Target: DUF4406 domain-containing protein from Prevotellaceae

Target sequence: MSKKKIYISSPITGYNLNERHKFFARIEKELTILGYKAVNPMSKPLSDSAPYTEHMKEDLRLLLGCDGIVVPNRWRCSKGCETERRVADACGIPVVGVIGEAHDLQILNAI

Starting binder: MESRRERREFRRQVRLAAIKFLPPKLSRGDRRLFFRLMERQARFRHRADPSIPVEQIVEEFGRAAQ

All structures and binding outcomes here are computed predictions, not measurements.

## Design 1

Binder Ala64, in helix 3, rests against target Ala110 and Ile111. How does p.Ala64Gln affect binding?

Prediction: Positively. Gln64 instead hydrogen-bonds to the backbone of target Gly35 and lies against Tyr36. Binder Ala65 takes over from Phe61 in touching target Leu34, and binder Arg40 bonds to the target's Leu105 backbone. The long amide probably helps by reaching a polar partner unavailable to alanine. This design becomes the baseline.

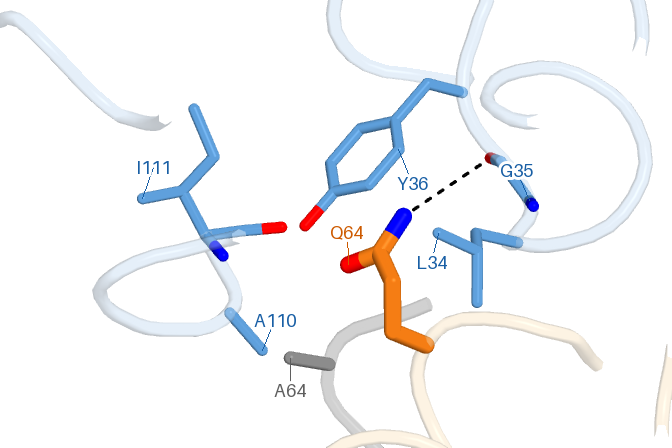
The p.Ala64Gln site near target Gly35, Tyr36 and Ala110, with the old binder overlaid on the new pose (old side chain gray, new orange, target residues blue). Here and below, any dashes link polar atoms that lie close in one sampled model; the text goes by what most predictions agree on, which may be fewer bonds.

## Design 2

Binder Phe61, in helix 3, contacts target Ile107 and Ala110. True or false: compared with the baseline, p.Phe61Asp changes binding very little.

Prediction: False; modelled binding deteriorates sharply. Asp61 only grazes target Ala110, and hydrogen bonds to the target's Leu105 and Gly35 are lost. A small carboxylate likely cannot replace a ring on this nonpolar surface.

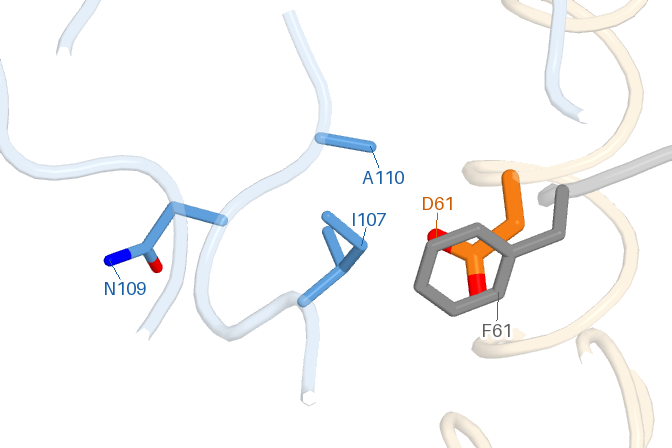
The p.Phe61Asp site beside target Ile107 and Ala110.

## Design 3

Binder Leu37, in helix 2, nestles against Glu30, Ile33 and Leu34 of a target helix. With p.Leu37Phe, would the complex be more or less stable?

Prediction: Much less stable. No reliable pose emerges, so contacts cannot explain the result. Phenylalanine is also hydrophobic, which suggests that size or shape is the problem.

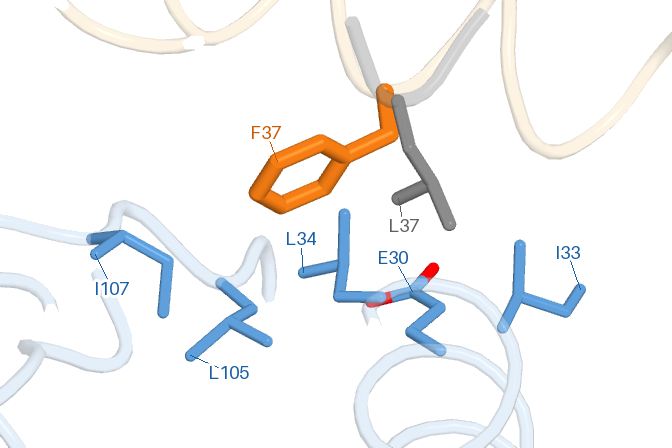
The p.Leu37Phe site with target Glu30, Ile33 and Leu34.

## Design 4

Binder Asp30, in helix 2, forms a salt bridge with target Lys29 and touches Ile33. What is the binding outcome of p.Asp30Glu?

Prediction: No meaningful shift. Glu30 keeps both interactions and also packs against target Lys29. Extra length seems tolerated when the charge remains. The baseline retains Asp30.

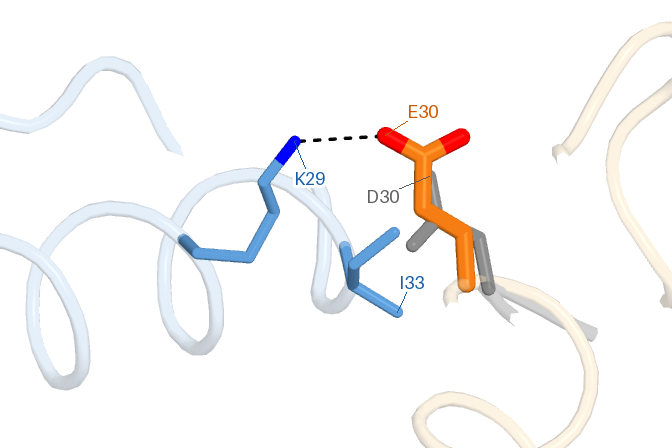
The p.Asp30Glu site with target Lys29 and Ile33.

## Design 5

Binder Ala65, near the end of helix 3, touches target Leu34. Would p.Ala65Tyr be worth keeping?

Prediction: No, expected binding declines steeply. Tyr65 reaches target Leu34 and Tyr36, but binder Phe61 leaves target Ile107 and Ala110, and the bond to target Gly35 breaks. The bulky ring may push helix 3 out of position.

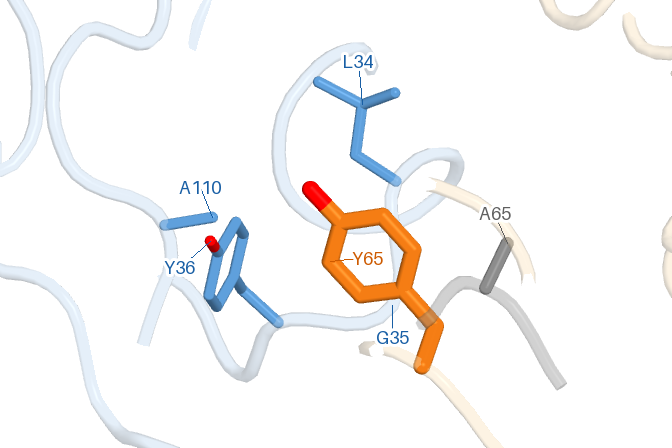
The p.Ala65Tyr site near target Leu34 and Tyr36, with the old binder overlaid.

## Design 6

Binder Gln41, in helix 2, hydrogen-bonds to a target strand's backbone at Leu105 and Ile107, and packs against its Gln106 and Ile107. How does p.Gln41Asn affect binding?

Prediction: Negatively. Asn41 keeps the packing and the Ile107 bond but misses Leu105, probably because its amide has less reach. Binder helix 3 also trades contacts with target Leu34, Gly35 and Ala110 for new ones with Tyr36.

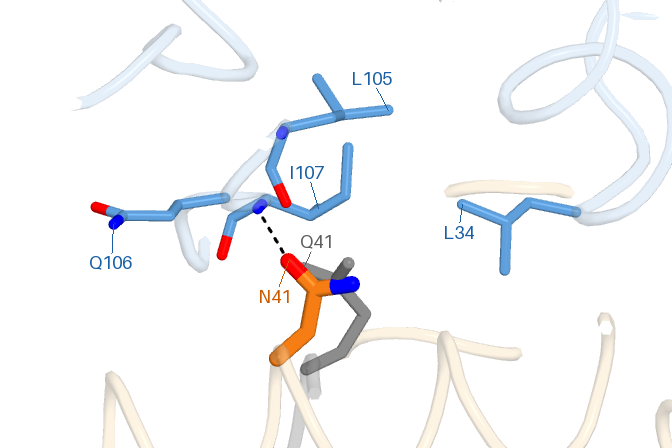
The p.Gln41Asn site with target Leu105, Gln106 and Ile107.

## Design 7

Binder Leu33, in helix 2, lies against target Lys29 and Ile33. True or false: p.Leu33Asp leaves binding close to the baseline.

Prediction: False; computed binding is far weaker. Asp33 scarcely reaches either residue, and binder helix 3 loses target Leu34, Gly35 and Tyr36. Despite the nearby lysine, this position appears to need nonpolar bulk more than a negative charge.

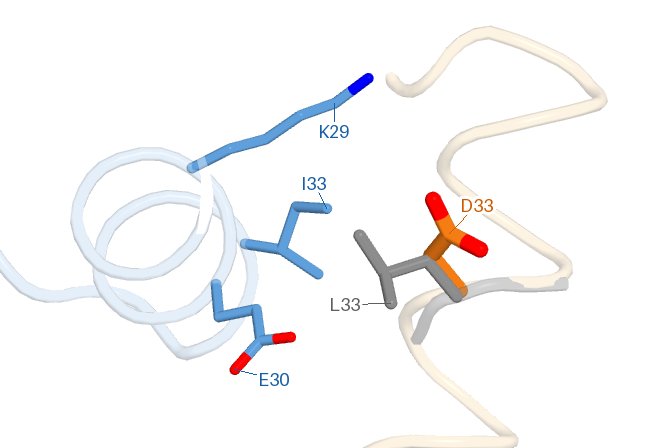
The p.Leu33Asp site with target Lys29, Glu30 and Ile33.

## Design 8

Binder Gln41 spans the target backbone from Leu105 to Ile107. Would p.Gln41Ser make the complex more or less stable?

Prediction: Less stable. Ser41 bonds to and touches only target Ile107. Binder Arg40 picks up target Gln106, but helix 3 loses target Leu34 and Gly35. Like asparagine, serine seems too short to bridge the strand's backbone sites.

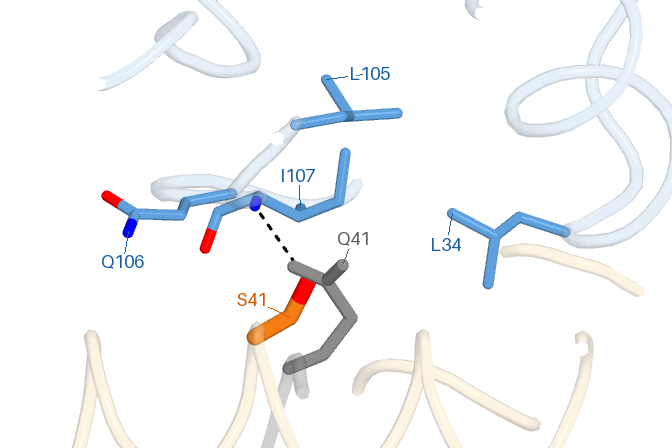
The p.Gln41Ser site with target Leu105, Gln106 and Ile107.

## Design 9

Binder Asp30 pairs with the charge of target Lys29 and touches Ile33. What does p.Asp30Asn do to binding?

Prediction: A reduction. Asn30 still touches target Ile33, but the salt bridge becomes a hydrogen bond, and binder Gln64 moves from target Gly35 and Tyr36 to Ala110 and Ile111. Since glutamate is tolerated, the missing charge is the likely cause.

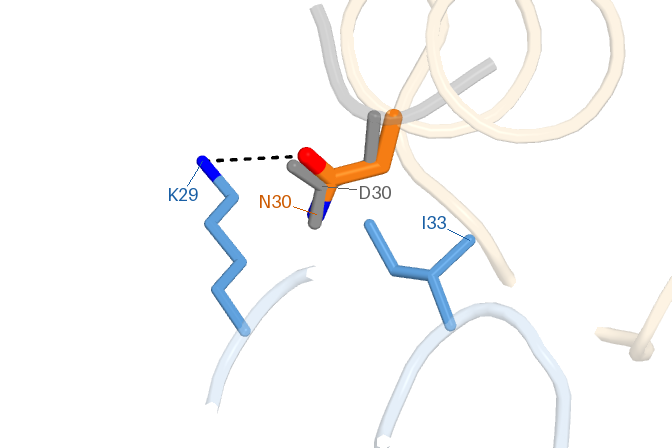
The p.Asp30Asn site with target Lys29 and Ile33.

## Design 10

Binder Leu37 contacts the target's acidic Glu30 and nonpolar Ile33 and Leu34. Is p.Leu37Lys worth adopting?

Prediction: No, modelled binding falls greatly, and the pose is too uncertain to read. Lysine could in principle pair with target Glu30, but placing a charge against the nonpolar residues probably costs more.

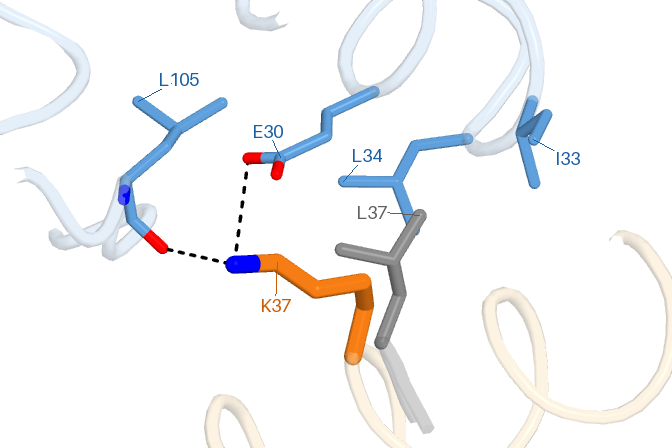
The p.Leu37Lys site with target Glu30, Ile33 and Leu34.

## Design 11

Binder Leu33 covers target Lys29 and Ile33. How does binding respond to p.Leu33Val?

Prediction: Very negatively. Val33 keeps only target Ile33, and binder helix 3 again loses target Leu34, Gly35 and Tyr36. Hydrophobicity alone seems insufficient: valine lacks leucine's reach and is also less suited to a helix.

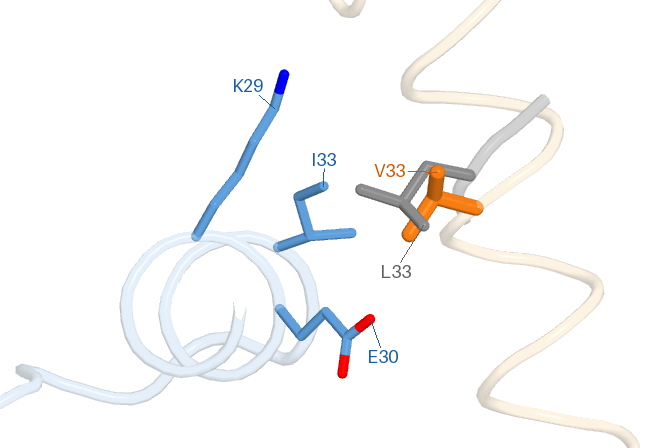
The p.Leu33Val site with target Lys29, Glu30 and Ile33.

## Design 12

Binder Ala65 sets its methyl group against target Leu34. True or false: p.Ala65Gln makes little difference to binding.

Prediction: False; expected binding deteriorates. Gln65 leaves Leu34 to touch and hydrogen-bond to target Tyr36, while binder Gln64 gives up target Gly35 and Tyr36 for Ala110. The adjacent glutamines may compete for the same loop.

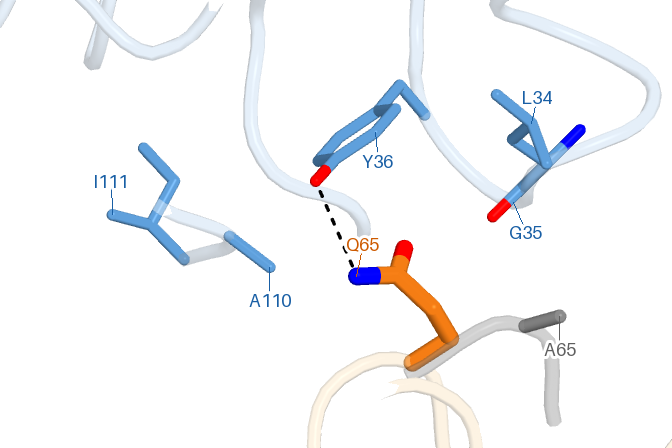
The p.Ala65Gln site near target Leu34, Gly35 and Tyr36, with the old binder overlaid.

## Design 13

Binder Gln64 bonds to the target's Gly35 backbone and rests on Tyr36. Is the complex more or less stable with p.Gln64Asp?

Prediction: Less stable. Asp64 touches only target Ala110, and binder Phe61 replaces Ala65 against target Leu34. Aspartate is shorter and cannot donate a side-chain hydrogen bond, and either difference could explain the loss.

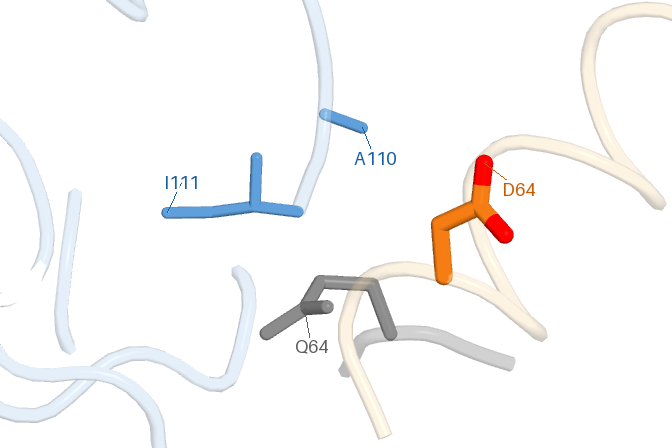
The p.Gln64Asp site near target Ala110 and Ile111, with the old binder overlaid.

## Design 14

Binder Ala65 makes a nonpolar contact with target Leu34. What is the binding outcome of p.Ala65Asn?

Prediction: A reduction. Asn65 hydrogen-bonds to that leucine's backbone, but binder Gln64 shifts from target Gly35 and Tyr36 to Ala110. As with tyrosine and glutamine, a larger residue here apparently disrupts more than it adds.

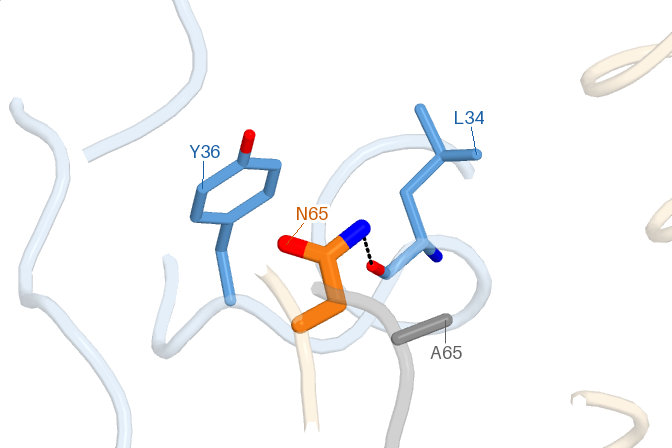
The p.Ala65Asn site near target Leu34 and Tyr36, with the old binder overlaid.

## Design 15

Binder Leu37 fits against target Glu30, Ile33 and Leu34. Would p.Leu37Arg be worth keeping?

Prediction: No, computed binding declines severely, with no dependable pose to inspect. Taken with phenylalanine and lysine, this suggests a site that needs a compact, uncharged side chain.

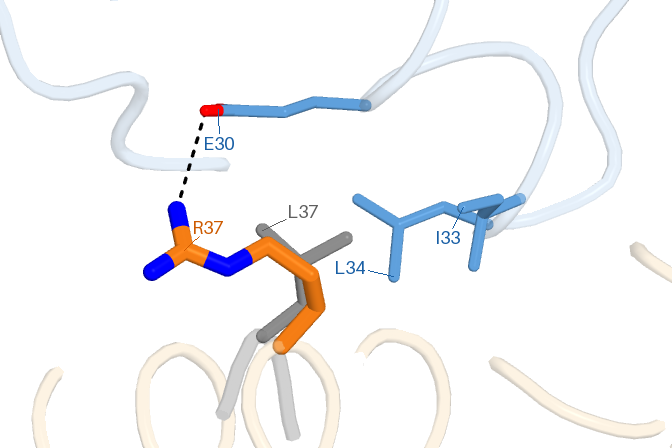
The p.Leu37Arg site with target Glu30, Ile33 and Leu34.

## Design 16

Binder Leu26, in the loop before helix 2, touches target Ile33. How does p.Leu26Phe affect binding?

Prediction: Positively. Phe26 touches the same isoleucine, while binder Arg40 loses its bond to target Leu105 and binder Phe44 leaves target Leu108. These contacts do not explain the gain, though the broader ring may cover Ile33 better. The mutation joins the baseline.

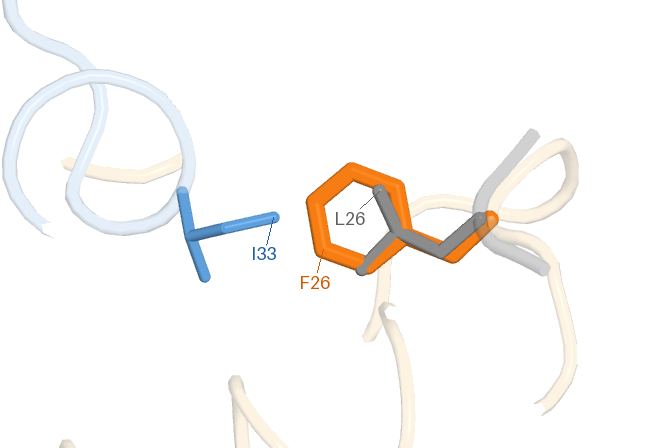
The p.Leu26Phe site with target Ile33.

## What the predictions favor

The best design is Design 16, which combines p.Leu26Phe with p.Ala64Gln and is predicted to bind far better than the starting binder.

Final binder: MESRRERREFRRQVRLAAIKFLPPKFSRGDRRLFFRLMERQARFRHRADPSIPVEQIVEEFGRQAQ

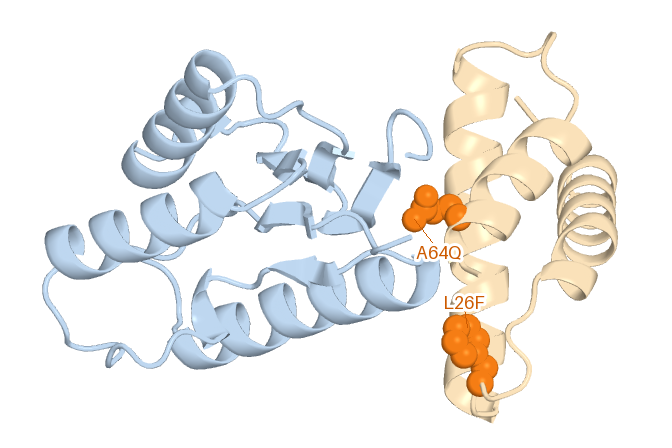
The final complex, with the target pale blue, the binder pale orange, and the side chains from p.Leu26Phe and p.Ala64Gln as orange spheres.

The predictions favor a hydrophobic cluster around target Ile33, made of binder Phe26, Leu33, Leu37 and the untested Phe34, with binder Phe61 covering target Ile107 and Ala110. Around this core, they favor an acidic residue at binder position 30 for target Lys29, and long glutamine amides at 41 and 64 to reach the target backbone. Binder position 65 does best as a small alanine, apparently leaving Gln64 free to bond to target Gly35.

They argue against charge at binder position 37, aspartate at 33 or 61, shorter side chains at 33, 41 or 64, extra bulk at 37 or 65, and removing the charge at 30.